# Side-chain substitutions in a minibinder against PTS fructose transporter subunit IIA

The target is PTS fructose transporter subunit IIA from Spirochaetota.

Target sequence: MEGICKRLSTDCILLDLHEQDKEQIIRKLVSALHEAHHLSDPEKLLVDIMAREELASTCLGSGCAVPHAHSETLSTSLLAAARITPPADLETPDGHPISLVFLLVGPSKNTVVHLKLLSKLARLLHDEVFRHQLLASDCAEAFHALICKQEA

Starting binder sequence: QRFVYEFRSLAEFKRALLRVAEEGLDFLDRTPDRAGDAGVQARAREFVERILAIQAGPERYLERQRRQ

Predicted starting complex, target first:
Amino acid sequence: MEGICKRLSTDCILLDLHEQDKEQIIRKLVSALHEAHHLSDPEKLLVDIMAREELASTCLGSGCAVPHAHSETLSTSLLAAARITPPADLETPDGHPISLVFLLVGPSKNTVVHLKLLSKLARLLHDEVFRHQLLASDCAEAFHALICKQEA
Amino acid sequence: QRFVYEFRSLAEFKRALLRVAEEGLDFLDRTPDRAGDAGVQARAREFVERILAIQAGPERYLERQRRQ
Repeated sequence: MEGICKRLSTDCILLDLHEQDKEQIIRKLVSALHEAHHLSDPEKLLVDIMAREELASTCLGSGCAVPHAHSETLSTSLLAAARITPPADLETPDGHPISLVFLLVGPSKNTVVHLKLLSKLARLLHDEVFRHQLLASDCAEAFHALICKQEA
Repeated sequence: QRFVYEFRSLAEFKRALLRVAEEGLDFLDRTPDRAGDAGVQARAREFVERILAIQAGPERYLERQRRQ
């Protein structure tokens, strides 16, 4: 089943990430994806993501960002997540610093899966109680379980 | 970007994003076995472009606030 729960590995959930810069946060997430999935070209993937971010910020408000991109270096859609500590003071529409980042990347020829994952993330992260539960979770496994429960 | 989205409040931005996301999911629920169809892929790309246009709206909003 195509969903956030199945696409997001606990190995790609970075709690207590201390980076305060957008590119460095994304680089850490790409590194986690590389370690978990053995990417063919992690540097090109980073370039693709940053190029997309330069077109428009992917902040959702309420302390969340969902950087997302297509990359020819990928054969499947991948997800990674970070909780930023302390929240990063990036310019946001509601003044809330960024504390949750979900990175979504996938092949350009499969936009259907990309749309599904992006839309499910937007739906999940719209819920204030759920966001607070993610921020309070104790470990990557608990963080992931919360996502799976909310998606079900 | 092919689309430009402007909004008058941050609440409008959040509602618009959720609305497009729900429309996208509803579209996908109606085409479960047609992911390989070029038309379905093109429509999905249009939804992603709409989400991007909405996400770009906050930067334009913040720029206007700084000018005021």

All structures and binding effects described here are computed rather than measured, and may be mistaken.

## The target loops around Ser62 and Pro93

Against the starting design, which is the initial parent sequence, Y61R is predicted to leave binding essentially unchanged. Tyr61, in the binder's second helix, only grazes target Pro93, and arginine finds no lasting partner. Binder Leu62 also loses contact with target Glu91, apparently at little cost. The substitution is not kept.

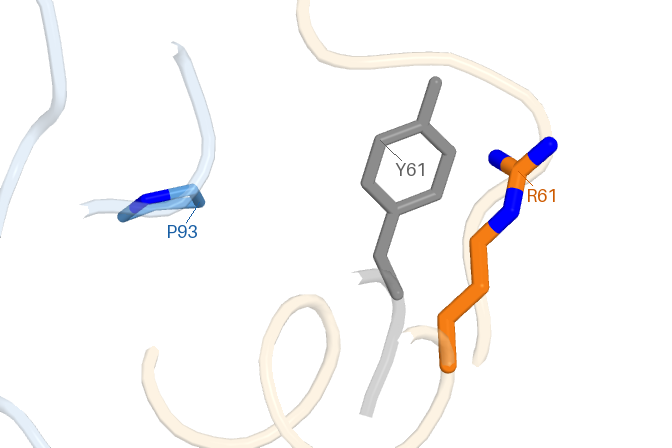
Y61R beside target Pro93, with the old side chain in gray, the new one in orange and target residues in blue. In every panel, a dashed line is a polar contact in that particular model; the text goes by what most predictions agree on, which may be fewer bonds.

With Y61W, predicted binding stays put, and so does the parent sequence. Tryptophan makes no stable contact either, while binder Leu62 and Arg66 both disengage from target Glu91. Since a cation and a larger aromatic ring are both tolerated, position 61 probably contributes little.

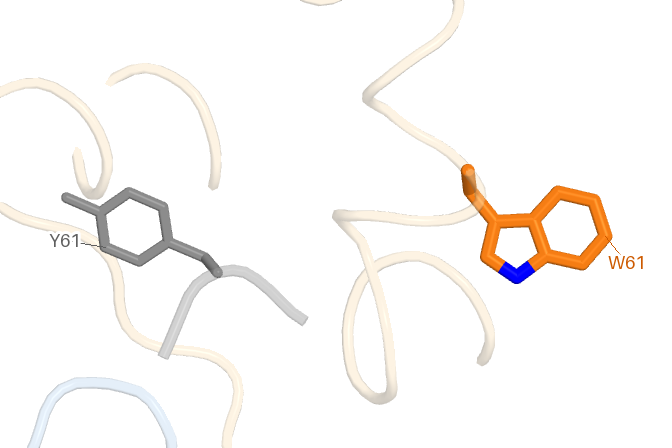
Y61W, with the old binder laid onto the new pose and no target residue near enough to be drawn.

The K14F mutant is modelled to bind more weakly than the parent sequence and is discarded. Lys14, in the binder's first helix, forms a hydrogen bond to target Ser62 and a salt bridge with target Asp94. Phenylalanine rests against target Leu60 and Gly61 instead, and binder Leu62 again leaves target Glu91. The new nonpolar contact seems not to repay the loss of the amino group's interactions.

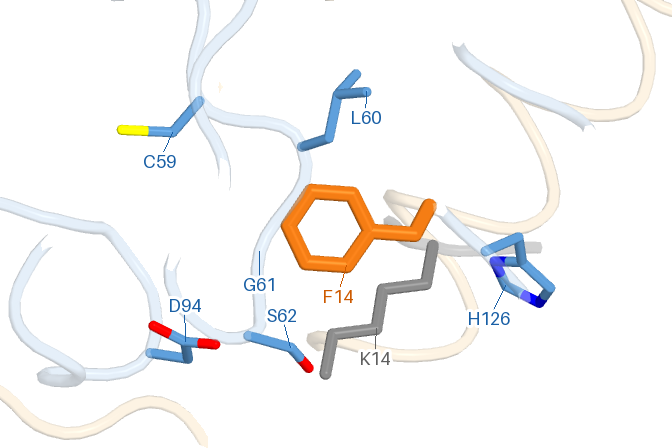
K14F among target Leu60, Gly61, Ser62 and Asp94.

## The surface around target Thr58 and His68

Introducing A56E gives no appreciable shift in computed binding. Binder Ala56 lies at the fringe of target Ala56 and Ser57, and the longer glutamate settles against that alanine. Its carboxylate gains no polar partner, which may be why the added reach brings no benefit. Alanine is retained.

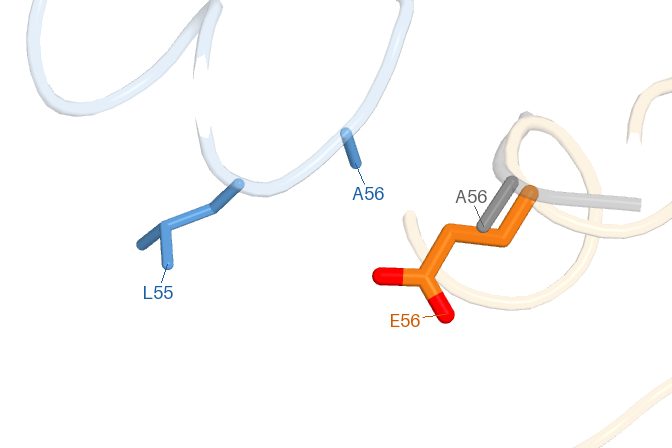
A56E next to target Leu55 and Ala56.

Q55F is predicted to be favorable for binding and enters the parent sequence. Gln55, in the binder's second helix, lies against target Thr58 and hydrogen-bonds to its backbone and to target His68. Phenylalanine gives up these bonds but contacts target Thr58, Leu60, Val66 and His68, suggesting that this partly hydrophobic site is better served by a ring than by an amide.

The surrounding contacts also rearrange. Binder Leu17 moves from target Leu60 to Ala122, and binder Glu59 meets target Ala56. Binder Leu52 leaves target His68, and binder Lys14 loses its salt bridge with target Asp94.

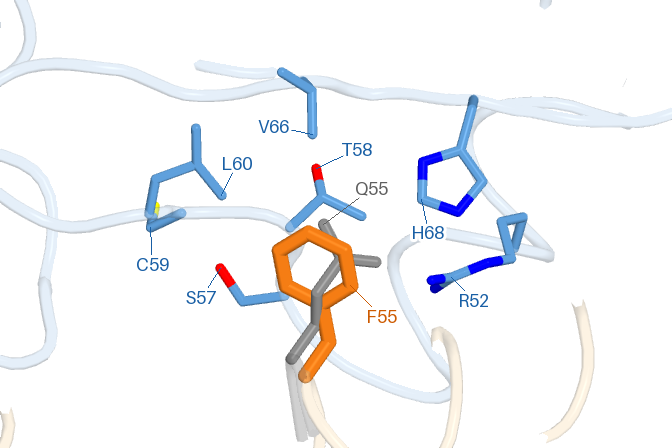
Q55F amid target Thr58, Leu60, Val66 and His68.

Relative to this new parent sequence, F55W is predicted to make a far poorer binder, so Phe55 stays. Tryptophan keeps the partners of phenylalanine, reaches target Leu118 and adds hydrogen bonds to the backbone of target Thr58 and Cys59. Elsewhere, however, binder Gln41 loses its hydrogen bond to the target Val112 backbone, and binder Leu52 and Glu59 part from target Arg52 and Ala56, respectively. The larger indole may fit only by displacing the rest of the helix, so richer local contact need not mean a better interface.

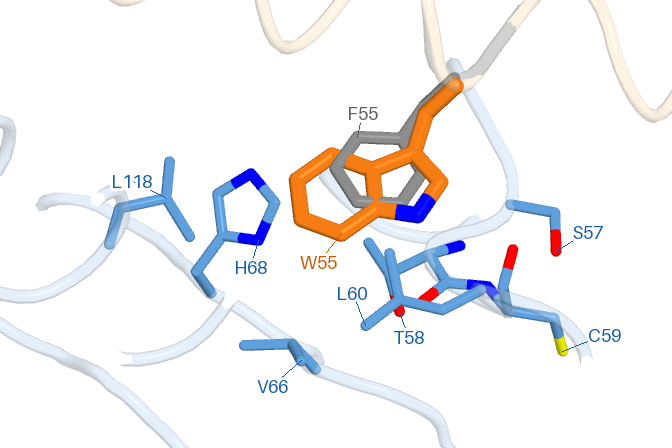
F55W with target Thr58, Cys59, Leu60, Val66, His68 and Leu118.

## The rim near target Glu91 to Asp94

With P58A, predicted binding goes up, and the substitution is carried forward. Binder Pro58 sits against target Pro93, whereas alanine has no persistent target contact, although binder Leu62 now reaches target Thr92. These contacts hardly explain the gain. One possibility is that alanine, which has the backbone amide hydrogen that proline lacks, makes the second helix more regular.

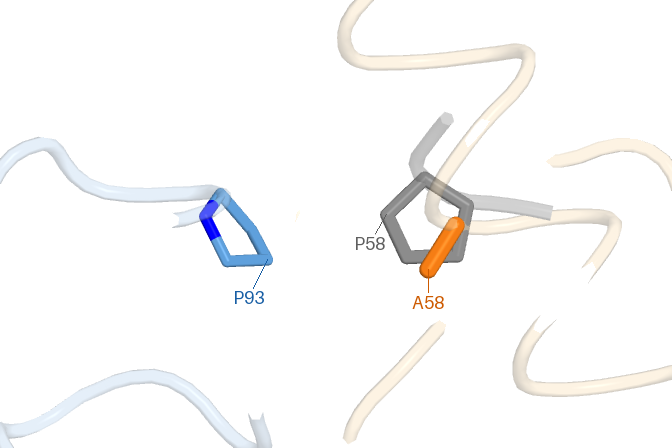
P58A beside target Pro93.

For the L62Y mutant, computed binding is on par with that of the parent sequence. Binder Leu62 touches target Glu91 and Thr92, while tyrosine lies further along the same loop, on Pro93 and Asp94. Binder Leu52 also regains target His68. The exchange appears roughly even, and leucine is kept.

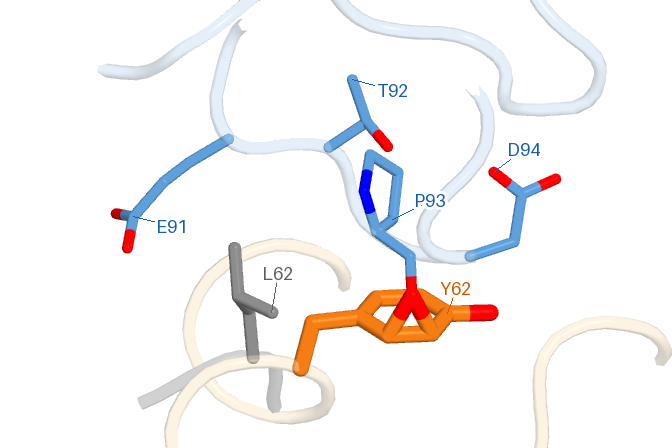
L62Y alongside target Glu91, Thr92, Pro93 and Asp94.

Introducing K14N brings a steep decline in predicted binding, and the mutant is dropped. In this parent sequence, binder Lys14 still hydrogen-bonds to target Ser62, whereas asparagine merely brushes target Leu60 and His126. Distant contacts loosen too, including the hydrogen bond from binder Gln41 to target Asn110 and the packing of binder Ala44 against target Leu115. Together with K14F, this suggests that position 14 needs both length and a polar tip.

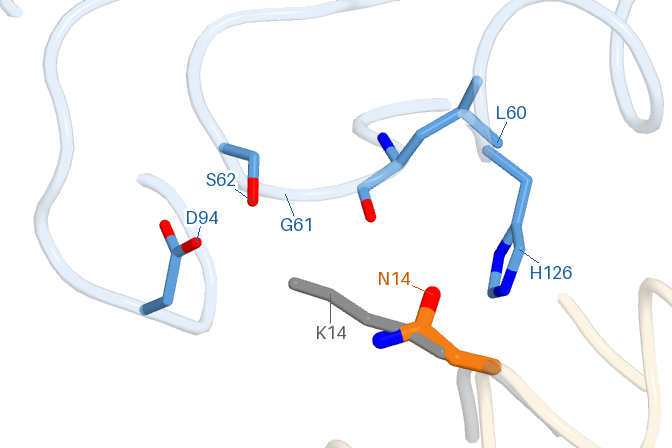
K14N near target Leu60, Ser62, Asp94 and His126.

## The target helix from Val112 to His126

L18Y is favorable for modelled binding and joins Q55F and P58A in the parent sequence. Leu18, in the binder's first helix, contacts target Arg123 and His126. Tyrosine keeps His126 and takes over target Ala122 from binder Leu17. Its broad, flat ring plausibly covers this end of the target helix better than a branched aliphatic chain.

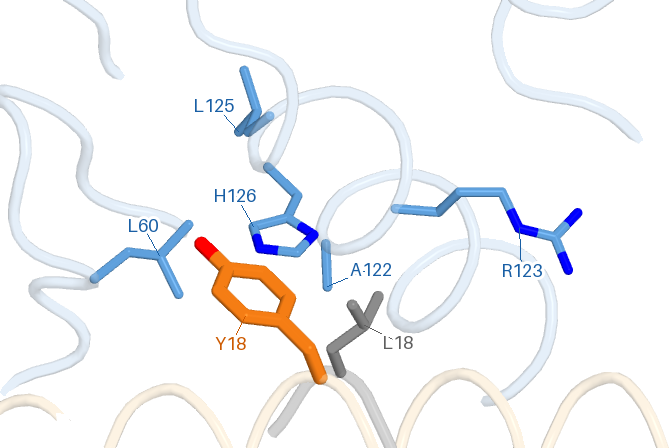
L18Y facing target Ala122, Arg123, Leu125 and His126.

Compared with the updated parent sequence, L28F is expected to leave a much poorer binder and is rejected. Binder Leu28 nestles among target Val112, Leu115 and Lys116. The mutant cannot be placed reliably on the target, so its contacts are unknown, but a rigid ring may be the wrong shape for a site that accommodates leucine.

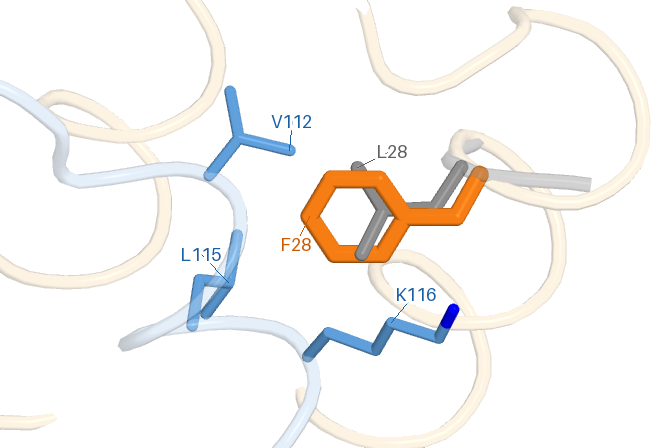
L28F with target Val112, Leu115 and Lys116.

When Y18Q is made, computed binding falls sharply. Glutamine still touches target His126 but gives up Ala122, while binder Leu52 shifts from target Leu55 to His68. Tyrosine is retained. Its advantage over both leucine and glutamine is consistent with a preference for aromatic surface here.

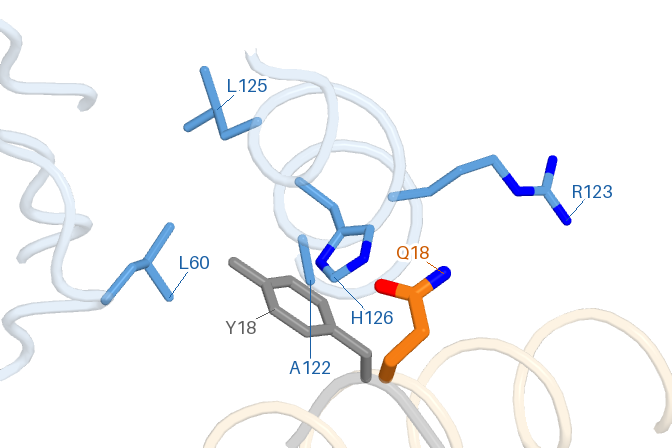
Y18Q opposite target Ala122, Arg123 and His126.

## The target loops at Ser57 and Asn110

The E59Q mutant is predicted to bind about as well as the parent sequence and is not adopted. Binder Glu59 only skims target Leu55, Ala56 and Ser57. Glutamine gains a hydrogen bond to the Ser57 backbone, but at the edge of an interface such a bond may simply replace one made to water.

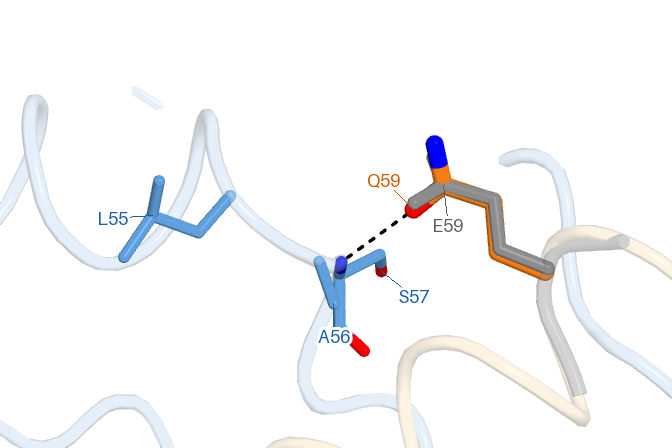
E59Q beside target Leu55, Ala56 and Ser57.

Introducing Q41W produces a large drop in modelled binding. Gln41, in the binder's second helix, lies against target Asn110 and Val112 and hydrogen-bonds to Asn110 and to the backbone of target Thr111 and Val112. Tryptophan replaces this network with simple packing against Thr111, and binder Val48 loses target Thr111 and His114. An amide can both donate and accept hydrogen bonds, a role the bulky indole presumably cannot fill. Gln41 stays.

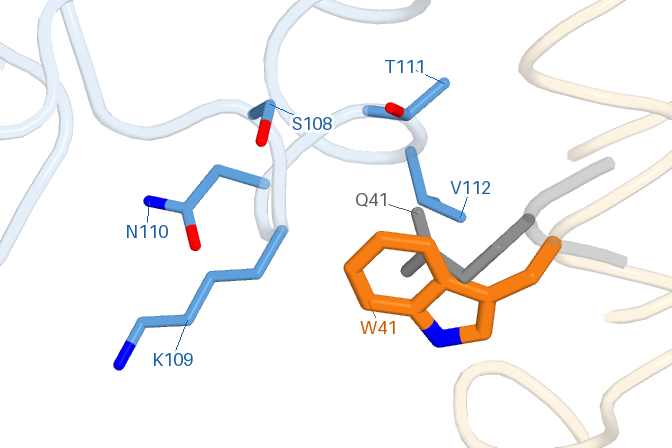
Q41W at target Asn110, Thr111 and Val112.

E59G is neutral for predicted binding, and the parent sequence stands. Glycine has no side chain with which to keep even the marginal contacts of binder Glu59. As neither adding a hydrogen bond nor deleting the side chain matters much, position 59 seems to bear little of the interface.

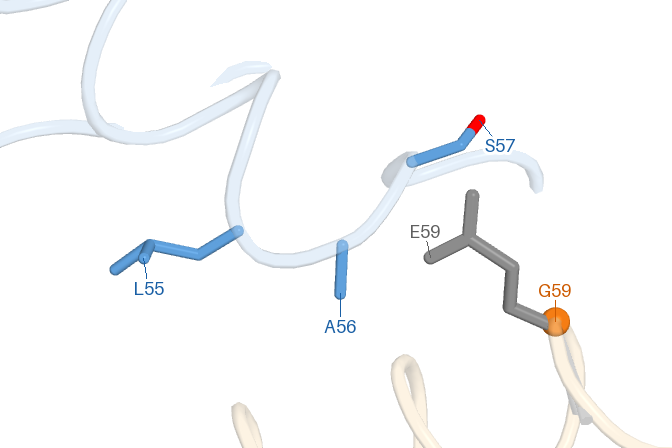
E59G near target Leu55, Ala56 and Ser57.

Against the parent sequence, Q41R is predicted to give a far weaker binder and is set aside. Arginine makes only glancing contact with target Lys109, Thr111 and Val112, and the glutamine's hydrogen bonds disappear. Binder Val48 again loses target Thr111 and His114, and binder Ile51 leaves target Leu118. Both replacements at position 41 thus disturb packing further along the helix, which suggests that Gln41 anchors it and that polarity alone is insufficient.

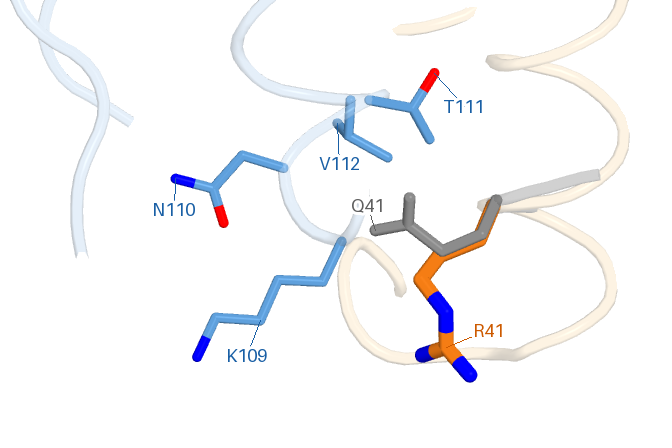
Q41R with target Lys109, Asn110, Thr111 and Val112.

## The helical face around target Lys116

With L25P, predicted binding goes down steeply, and leucine is kept. Leu25, in the binder's first helix, lies across target Lys116, Ser119 and Lys120, where the lysines' methylene groups can offer nonpolar surface. No trustworthy arrangement of the mutant complex emerges. Proline probably both removes this packing and distorts the helix, although the two effects cannot be separated.

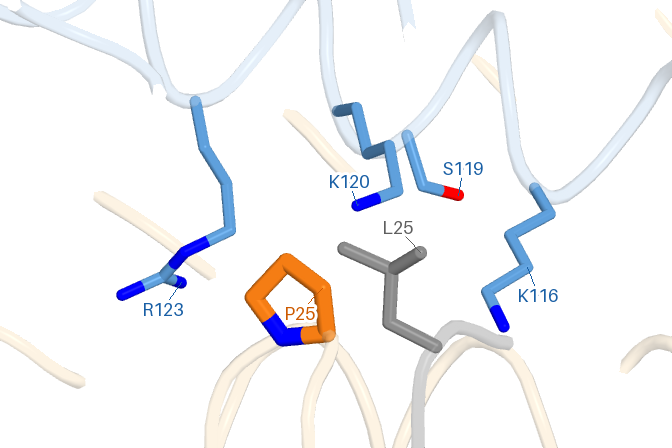
L25P opposite target Lys116, Ser119, Lys120 and Arg123.

The L28E mutant has much weaker computed binding than the parent sequence and is also discarded. Its position on the target is too uncertain for contacts to be assigned. Although target Lys116 is nearby, placing a carboxylate where leucine meets target Val112 and Leu115 would likely carry a heavy desolvation cost.

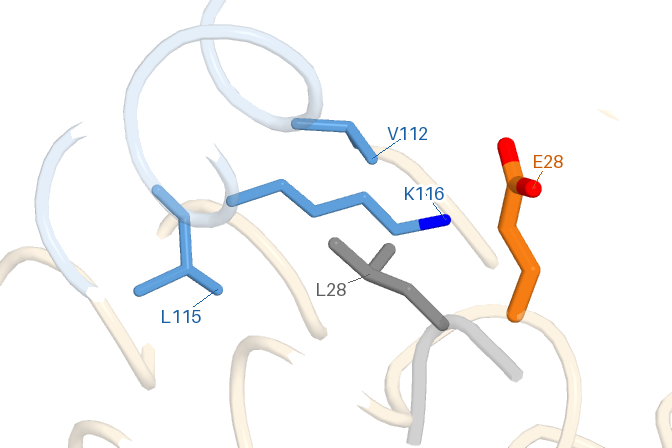
L28E among target Val112, Leu115 and Lys116.

Introducing L28Q leads to a large decline in predicted binding, so Leu28 remains. Glutamine contacts target Val112 and Lys116 and even hydrogen-bonds to the Val112 backbone, but it misses target Leu115, and binder Leu25 loses target Lys116. With aromatic, acidic and neutral polar replacements all faring badly, the site appears to require both the shape and the hydrophobicity of leucine.

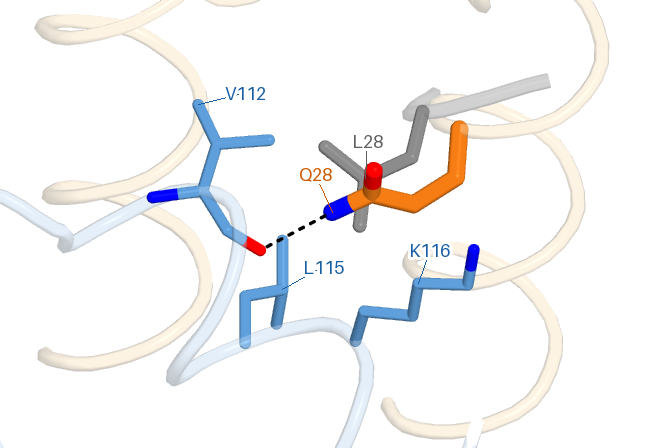
L28Q against target Val112, Leu115 and Lys116.

## The interface as a whole

The best design combines L18Y, Q55F and P58A and is predicted to bind far better than the starting design, with a confidently modelled interface.

Final binder sequence: QRFVYEFRSLAEFKRALYRVAEEGLDFLDRTPDRAGDAGVQARAREFVERILAIFAGAERYLERQRRQ

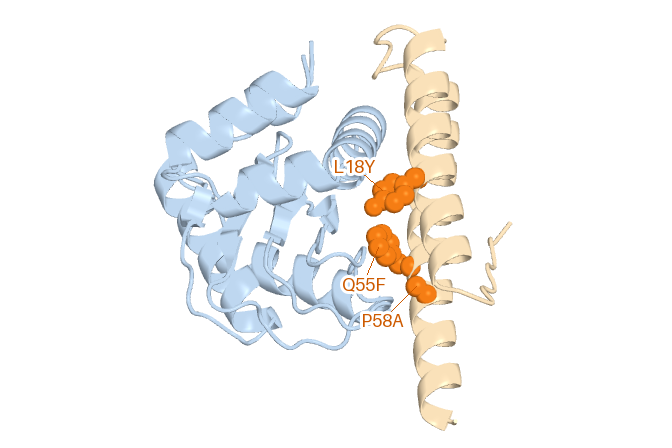
The final complex, with the target in pale blue, the binder in pale orange and the side chains that differ from the start as orange spheres.

On the binder's first helix, the predictions favor leucines at positions 25 and 28 against the target face from Val112 to Lys120, and tyrosine at 18 over target Ala122 and His126. At position 14 they favor a long, polar-tipped lysine that reaches target Ser62. On the second helix, they favor glutamine at 41 to hydrogen-bond with target Asn110 through Val112, phenylalanine at 55 against target Thr58, Leu60, Val66 and His68, and alanine over proline at 58.

The same predictions argue against proline at binder position 25, aromatic or polar residues at 28, and larger side chains at 41 or 55, as well as glutamine at 18 and phenylalanine or asparagine at 14. Binder positions 56, 59, 61 and 62 tolerate the substitutions tried but gain nothing evident from them. Added hydrogen bonds do not by themselves improve predicted binding to this target, which appears to depend more on side chains that fit their own sites while leaving both helices seated.